Designing a minibinder against an RHS repeat protein

Our site was marked by a tryptophan, set on a strand among the many tyrosines of an RHS repeat protein from Prevotellaceae. Against it lay a minibinder of 68 residues. Nothing here was measured: every structure and every effect on binding was predicted.

The target sequence: MKKLAIYTTSNGFTYDALGNVVTKQTANLKKEGKTINYEYDYGRLTAINYPDHPENNVKYHYGGINSSYNRIGRLMLREDGSGAIEYYYGKMGEVLKTVRTLIVPNQAVATYVTQWKYDSHNRLLEMIYPDEEKVTLSLPQHPFSPLFACAG

The starting binder: GRISERSRVFLETVAYMIADQLVIDGKIEPDYILTLKDDPDNPETITAEVEANPATGELRLDITATRN

Folding the sequences together gives this model.
Amino acid sequence: MKKLAIYTTSNGFTYDALGNVVTKQTANLKKEGKTINYEYDYGRLTAINYPDHPENNVKYHYGGINSSYNRIGRLMLREDGSGAIEYYYGKMGEVLKTVRTLIVPNQAVATYVTQWKYDSHNRLLEMIYPDEEKVTLSLPQHPFSPLFACAG
Amino acid sequence: GRISERSRVFLETVAYMIADQLVIDGKIEPDYILTLKDDPDNPETITAEVEANPATGELRLDITATRN
């Protein structure tokens, strides 16, 4: 689907005919006559473009028909000014591995690989890195854990 | 004892996963703000706050990691 129409509201947002946000205008951007722009492909967000700071643009890449690691139709890669996150999925759409790449000024590029473990009911368990401290996550209650695992 | 850099990166990654899925599902604005905050009273704990502005009202998600 392409953007066919734009709906304007008093809150500084505009929308396409499907209700997707296509622009946002903060008070400072309004003074400059500029907007944050959002791009979509097949109804899925693919880019966020910041007019004054394009180095901070966000890109979302989704797995195409030939993708491995069960990525077809799922978020495969998120890129922004801080680096990237790559996602690897199991057969039920649960995230099995993430690869976080950090770009920090005056430092070498750092890469962090995280593997995700689930219990027999496919719920996320706490993770312990082999050579690091034990970390317990507290997630918002309903609906993030089941939604997060099944959103694929 | 402070929570390690690796665990901080892990929490940040979890927060991005959750927030980005909410964006993709159309439940929050695409340009949410992710902030990692230390707890001054509990140095072994770090919280990822996701601030988003849906069409009606505010949404804030707190995702906490605690070193044991």
């Amino acid at each position: 689907m392409k953007k066919l129409a734009i709906y304007t509201t008093s809150n500084g947002f505009t929308y396409d005919a499907l209700g997707n946000v296509v622009t946002k205008q903060t008070a400072n951007l309004k003074k400059e006559g500029k907007t944050i722009n959002y791009e979509y492909d097949y109804g899925r967000l693919t880019a966020i473009n910041y007019p004054d700071h394009p180095e901070n643009n966000v890109k979302y890449h989704y797995g195409g028909i030939n993708s491995s690691y069960n990525r077809i139709g799922r978020l495969m890669l998120r890129e922004d000014g801080s680096g990237a996150i790559e996602y690897y999925y199991g057969k039920m759409g649960e995230v099995l591995k993430t690869v976080r790449t950090l770009i920090v000024p005056n430092q070498a590029v750092a890469t962090y690989v995280t593997q995700w473990k689930y219990d027999s009911h496919n719920r996320l368990l706490e993770m312990i890195y082999p050579d690091e401290e034990k970390v317990t996550l507290s997630l918002p209650q309903h609906p993030f854990s089941p939604l997060f695992a099944c959103a694929g | 004892g402070r929570i390690s850099e690796r665990s901080r990166v892990f929490l940040e990654t979890v927060a991005y996963m959750i927030a980005d899925q909410l964006v993709i599902d159309g439940k929050i604005e695409p340009d949410y703000i992710l902030t990692l905050k230390d707890d001054p009273d509990n140095p072994e704990t770090i919280t990822a706050e996701v601030e988003a502005n849906p069409a009606t009202g505010e949404l804030r998600l707190d995702i906490t990691a605690t070193r044991n």

That tryptophan was the target's Trp116, and the binder's first helix met it with Phe10, Val14 and Met17. The loop after the helix reached the target's Tyr38 and Lys24, while the binder's third strand paired with the target's backbone from Lys134 to Ser138. A script chose the mutations, applying each set to the best design so far, which we called the baseline.

1. We began with E12L/T13E in the helix. Glu12 had formed a salt bridge with the target's Arg100, and Thr13 had rested on its Ile85 and Thr98. The predicted binding outcome, against the starting baseline, was a large loss. No reliable pose emerged. Removing a salt bridge while pushing a charge against isoleucine was a plausible cause, though we could not divide the blame.

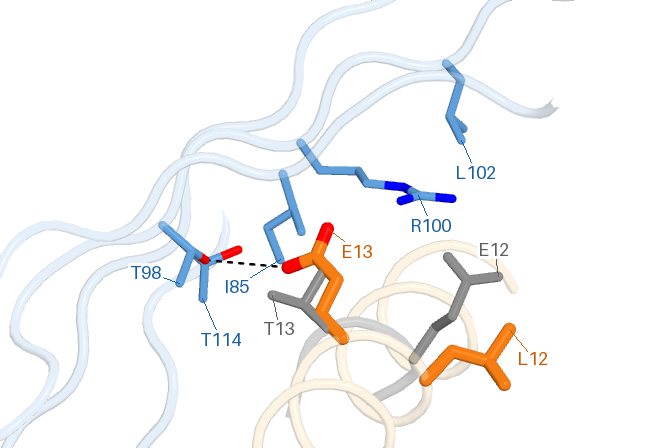
E12L/T13E, with old side chains in gray and new ones in orange, beside target residues in blue, including Ile85, Thr98 and Arg100. These views use one predicted model apiece and draw its polar contacts as dashes; the text counts only contacts that most of the models share.

2. In K27L/I63M, the loop residue Lys27 had lacked a steady partner, and Ile63, on the third strand, had grazed the target's Ser138, Leu139 and Pro140. This mutant appeared in the model to bind about as tightly, so the baseline stayed. Leu27 met the target's Phe144, Met63 its Leu139, and binder Leu61 its Pro140. These added nonpolar contacts apparently counted for little.

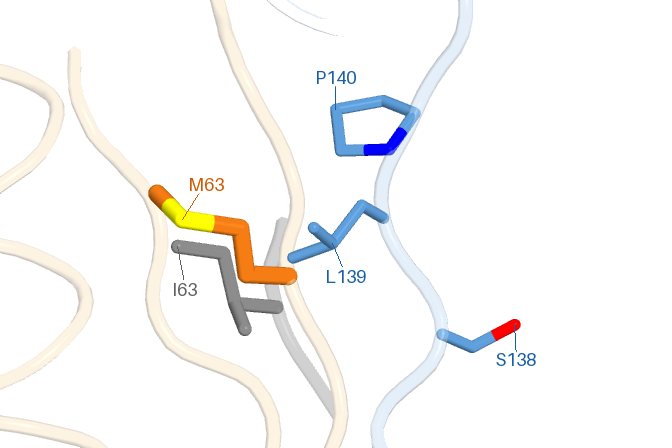
I63M beside the target's Ser138, Leu139 and Pro140.

3. E5Q/K27Q changed the same unengaged lysine along with Glu5, a helix residue that had only brushed the target's Tyr112. Our model estimated that binding was essentially unchanged, and neither mutation was kept. Gln5 still brushed Tyr112, while the binder's Gln27, Ile18 and Leu61 reached the target's Phe144, Phe148 and Pro140, respectively. Position 27 seemed indifferent to whether it held lysine, leucine or glutamine.

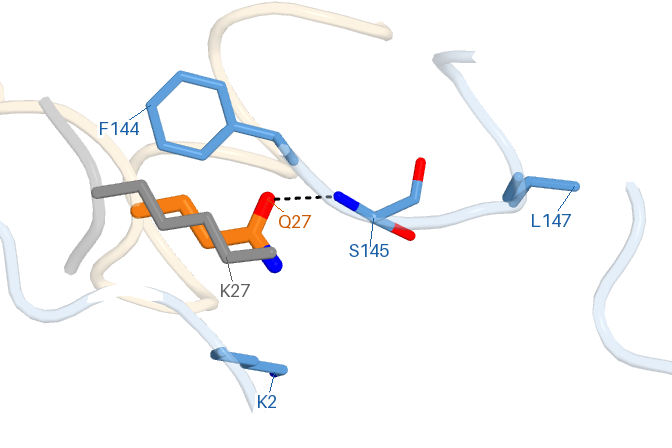
K27Q near the target's Phe144, Ser145 and Leu147.

4. Next came Y16R/N68Q. Tyr16, in the helix, had leaned on the target's Arg78 and Ile85, and the terminal Asn68 had hydrogen-bonded to its Thr136 and the backbone of Lys134. The prediction for this pair was roughly affinity-neutral, and the baseline stood. Arg16 kept the packing but sat near the positive charges of target Arg78 and Arg100. Gln68 held Thr136 and let go of Lys134. Perhaps gains elsewhere compensated, as binder Gln21 bonded to the backbone of target Cys150 and binder Leu61 met Pro140.

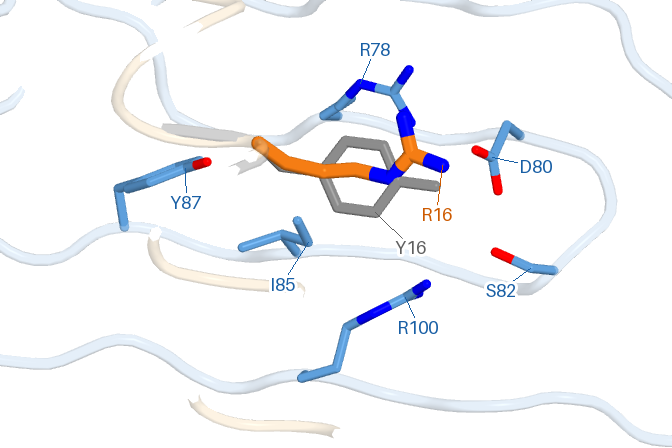
Y16R among the target's Arg78, Asp80, Ile85 and Arg100.

5. T64V/A65L took us to the third strand, where Thr64 had paired with the backbone of target Ser138 and Ala65 had scarcely reached Val135, Thr136 and Leu137. Relative to the baseline, the computed outcome was a gain in binding, and both mutations were carried forward. Val64 kept the pairing, Leu65 packed against target Val135, and the binder's Ile18 and Leu61 met Pro146 and Pro140. Valine suits strands, and leucine probably filled space that alanine had left open; either could have helped.

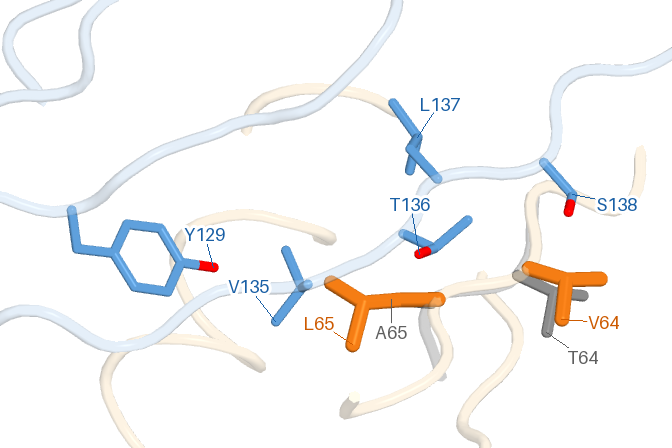
T64V/A65L along the target's Val135, Thr136, Leu137 and Ser138.

6. N53K/L65V combined a loop position that had no regular target contact with the leucine now resting on target Val135. The mutant appeared to bind less tightly in the prediction and was set aside. Val65 still touched Val135, and Lys53 skimmed target Phe13, but the pose shifted. The binder's Ser4 and Ser7 lost hydrogen bonds to Glu133, and its Val14 left Leu137. The shorter side chain may have seated the binder differently, although the lysine could also have contributed.

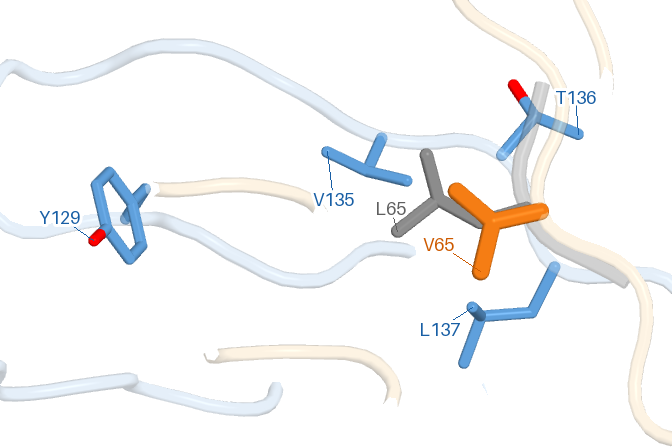
L65V facing the target's Tyr129, Val135 and Leu137.

7. Before F10Y/R67Q, the helix's Phe10 had nestled among the target's Thr114, Trp116, Met127, Tyr129 and Leu137, and the strand's Arg67 had made a salt bridge with its Glu133. Our model estimated that the pair diminished binding, so the baseline held. Tyr10 kept every neighbor but Leu137, Gln67 had no lasting contact, and the binder's Leu22 and Leu61 came off Phe144 and Pro140. The missing salt bridge, the thinner packing or both could have been responsible.

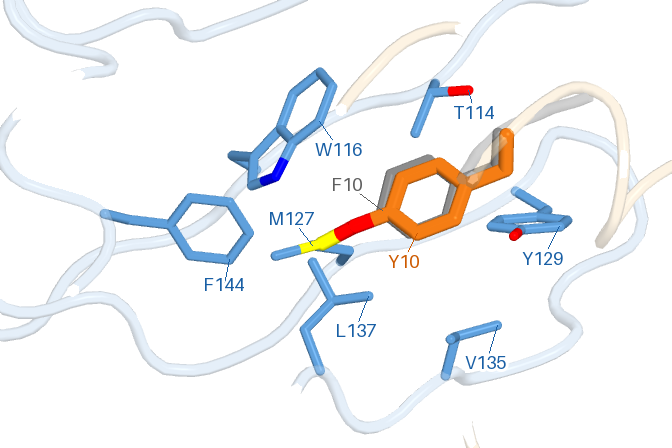
F10Y amid the target's Thr114, Trp116, Met127, Tyr129 and Leu137.

8. In P30S/N68Q, the loop's Pro30 had sat against the target's Val21, Tyr38, Leu45 and Ile48, and Asn68 against its Val135 and Thr136. The pair was predicted to be strongly affinity-reducing and was dropped. Ser30 hydrogen-bonded to Tyr38 and kept Ile48, but lost Val21 and Leu45. Gln68 added a backbone bond to target Lys134, and the binder's Asp20 and Ile24 gained packing. Since N68Q had been tolerated in mutant 4, suspicion fell on the loss of proline's rigid, nonpolar ring.

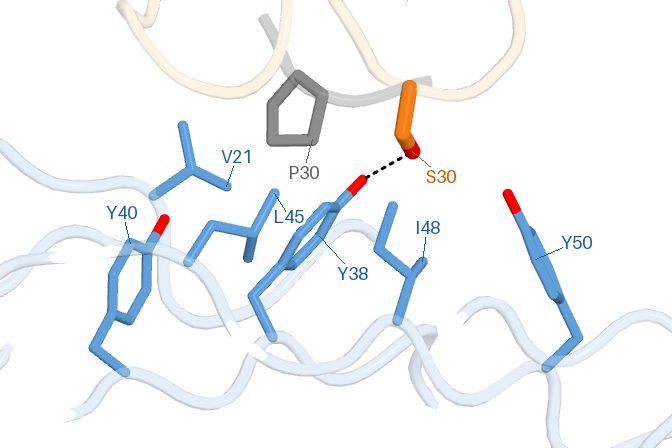
P30S beside the target's Val21, Tyr38, Leu45 and Ile48.

9. E12S/I63M replaced the glutamate paired with target Arg100 and the isoleucine now lying on target Pro140. The modelled binding outcome was a loss against the baseline, which we kept. Ser12 hydrogen-bonded to Arg100, the binder's Val9, Thr13 and Tyr16 made new contacts with that arginine, and Met63 moved to target Leu139. I63M had seemed harmless in mutant 2, so serine was the likelier cause.

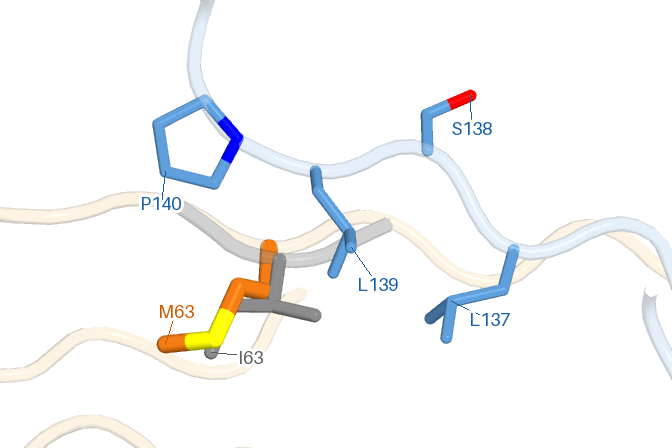
I63M alongside the target's Leu137, Ser138, Leu139 and Pro140.

10. F10D/M17F changed two helix residues that touched the target's Trp116. Phe10 had occupied the pocket around Thr114 and Tyr129, and Met17 had also contacted the target's Tyr87, Val95 and Leu147. With this pair, the binder was predicted to bind more tightly, and it became the baseline. Asp10 stayed against Trp116 and hydrogen-bonded to Thr114 and Tyr129, while Phe17 lay against Tyr87, Tyr89, Val95 and Pro146. Binder Arg6 gained a bond to Thr114, and binder Leu65 reached Leu137 as Val14 left it. The target's hydroxyl groups plausibly accommodated the carboxylate, and its tyrosines the new ring, but neither mutation was tested alone.

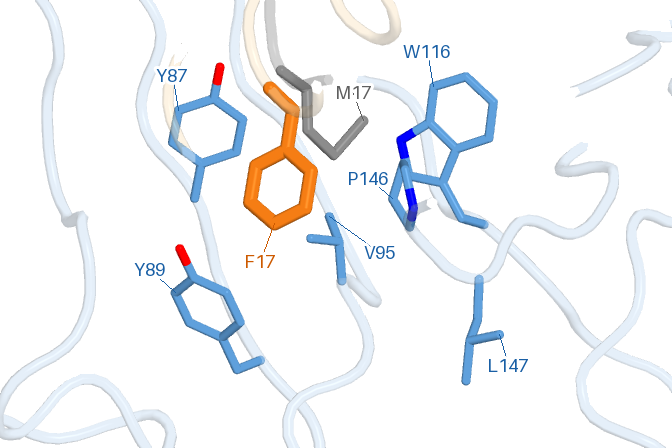
M17F among the target's Tyr87, Tyr89, Val95, Trp116 and Pro146.

11. S7Q/D20E lengthened two polar side chains on the helix. Ser7 had hydrogen-bonded to the target's Glu133, and Asp20 had bonded to its Tyr60 and formed a salt bridge with its Arg78. Our model estimated that binding fell sharply, and the mutant was discarded. It could not be placed on the target with confidence. Because glutamate preserved the charge at position 20, reach may have mattered at one or both sites.

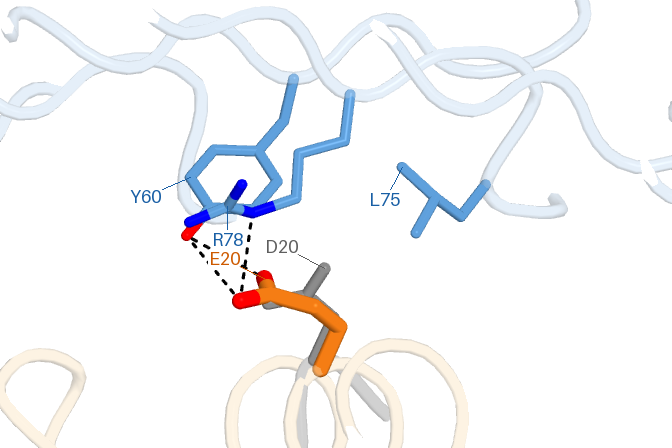
D20E near the target's Tyr60, Leu75 and Arg78.

12. In D31G/N68Q, the loop's Asp31 had made a salt bridge with target Lys24, and Asn68 had hydrogen-bonded to the target's Glu126, Thr136 and Lys134. The computed verdict was strongly affinity-reducing, leaving the baseline in place. There was no trustworthy pose to inspect. Glycine removed a charge and probably loosened the loop, though N68Q might also have cost more in this baseline than it had earlier.

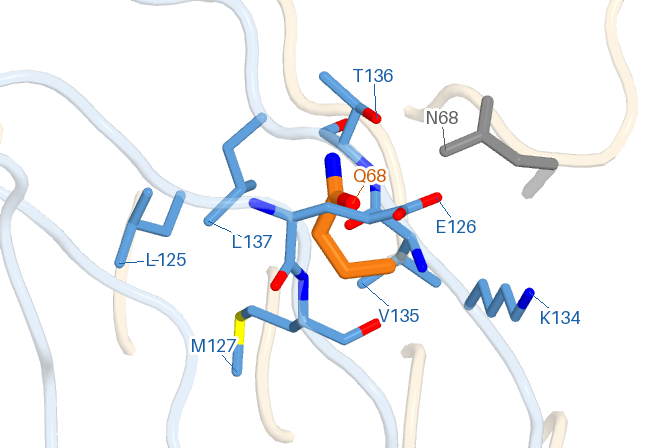
N68Q, laid onto the earlier design's pose, near the target's Glu126, Lys134 and Thr136.

13. Y16P/F17N altered neighbors in the helix, where Tyr16 had covered the target's Arg78 and Ile85, and Phe17 its patch around Tyr87 and Tyr89. Compared with the baseline, the predicted result was a large loss of binding, and we kept neither mutation. The model settled on no convincing arrangement. Proline tends to break helices and asparagine is a poor match for a nonpolar surface, so either might have sufficed.

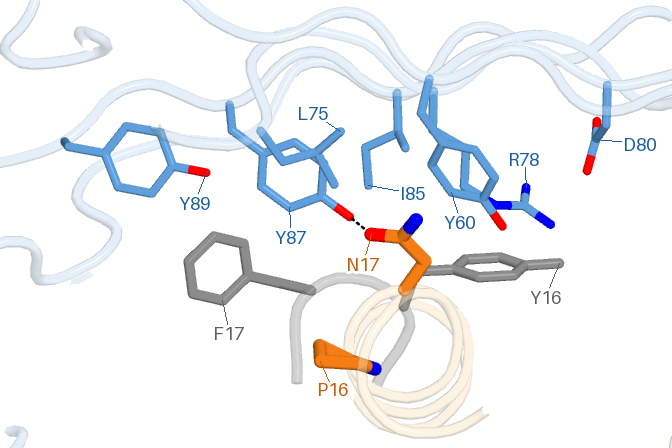
Y16P/F17N by the target's Arg78, Ile85, Tyr87 and Tyr89.

14. S4R/L61E introduced two charges. Ser4, just ahead of the helix, had hydrogen-bonded to target Glu133, and Leu61, on the third strand, had rested on target Pro140. The mutant appeared in the model to bind far less tightly and was not retained. Without a dependable pose, we could only infer that arginine was too bulky despite the nearby acid, or that glutamate spoiled a nonpolar contact.

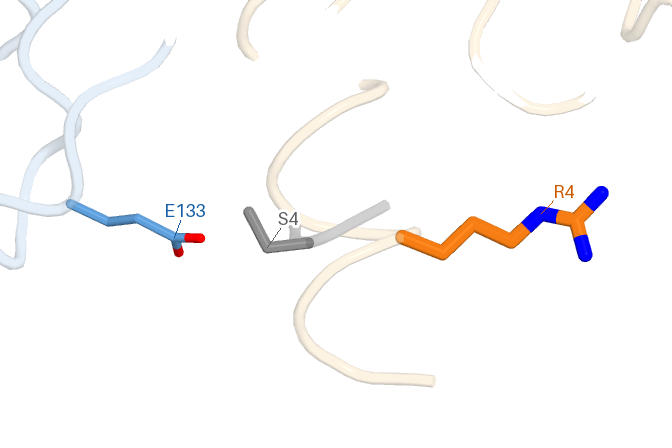
S4R beside the target's Glu133.

15. E12T/D25A returned to the helix glutamate that bridged to target Arg100, together with Asp25, which had no consistent target partner. Our model estimated that binding hardly changed, and the baseline remained. Ala25 stayed off the target, Thr12 hydrogen-bonded to Arg100, and the binder's Val9, Thr13 and Tyr16 added contacts there. The salt bridge thus looked dispensable. Serine had made the same contacts in mutant 9, on another baseline and with another partner mutation, so these contacts did not explain the difference.

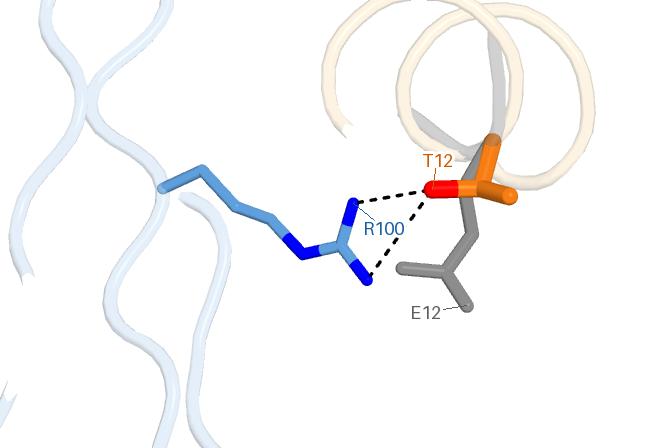
E12T next to the target's Arg100.

16. In L11F/I24V, both on the helix, Leu11 had lightly touched the target's Leu137, and Ile24 had fitted against its Tyr62 and Leu75. The prediction marked the pair as strongly affinity-reducing, and it was left behind. No credible complex was obtained. The larger ring may have crowded the fold or the interface, while valine may have fallen short of isoleucine's partners.

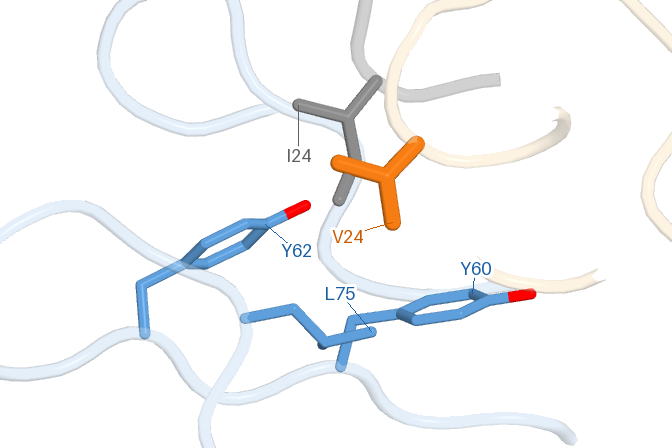
I24V near the target's Tyr60, Tyr62 and Leu75.

17. V23I/I46V made two conservative swaps. Val23, in the helix, had just grazed target Leu45, and Ile46, on the second strand, had no steady target contact. The predicted binding outcome against the baseline was a gain, and both were kept. Ile23 only skimmed the target's Leu45 and Tyr60, and Val46 remained unengaged. Elsewhere, binder Phe17 traded Pro146 for Phe148, Pro30 gained a backbone hydrogen bond to target Tyr38, and Asp31 met target Phe13. The mutated residues' own contacts did not explain the gain; subtle repacking of the binder was one possibility.

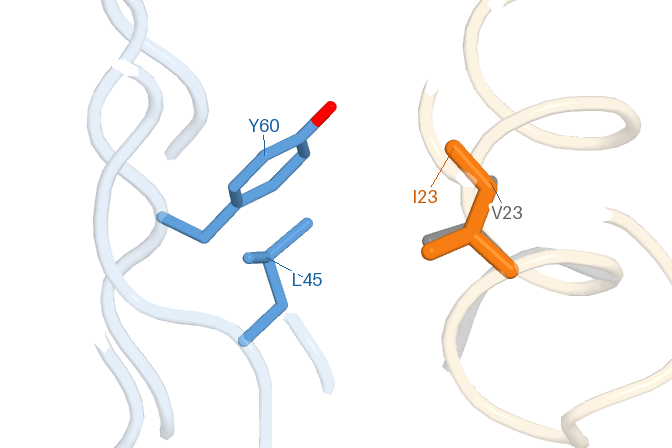
V23I beside the target's Leu45 and Tyr60.

That mutant was the best overall. Carrying F10D/M17F/V23I/I46V/T64V/A65L, it had a confidently modelled interface and was predicted to bind far better than the starting design.

The final binder: GRISERSRVDLETVAYFIADQLIIDGKIEPDYILTLKDDPDNPETVTAEVEANPATGELRLDIVLTRN

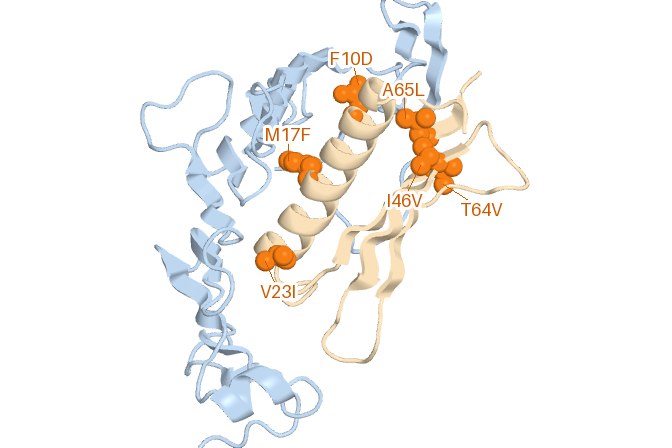
The whole final complex, with the target in pale blue, the binder in pale orange and the side chains that differ from the start as orange spheres.

So what did this target want? With the caution that mutations always came in pairs, the predictions favored an unbroken helix mixing polar and nonpolar contacts. Beside the target's Trp116, they favored aspartate at binder position 10, bonding to Thr114 and Tyr129, together with an aromatic ring at 17 against Tyr87 and Tyr89. The best design also kept small polar side chains at 4 and 7 for target Glu133, threonine at 13 for Ile85 and Thr98, aspartate at 20 for Tyr60 and Arg78, and isoleucine at 24 for Tyr62 and Leu75.

Beyond the helix, the predictions favored proline at binder position 30 against target Tyr38 and an acid at 31 for Lys24. They also favored a third strand paired with the target's backbone, carrying leucines at 61 and 65, valine at 64 and arginine at 67 for Glu133. Binder Ile23 and Val46 seemed to help indirectly as a pair. Positions 5, 25 and 27 looked permissive, and 12 accepted threonine. The changes to avoid, on these predictions, were proline within the helix, new acids against nonpolar patches, longer side chains at closely fitted polar contacts, and smaller or more flexible residues at binder positions 24, 30, 31 and 65.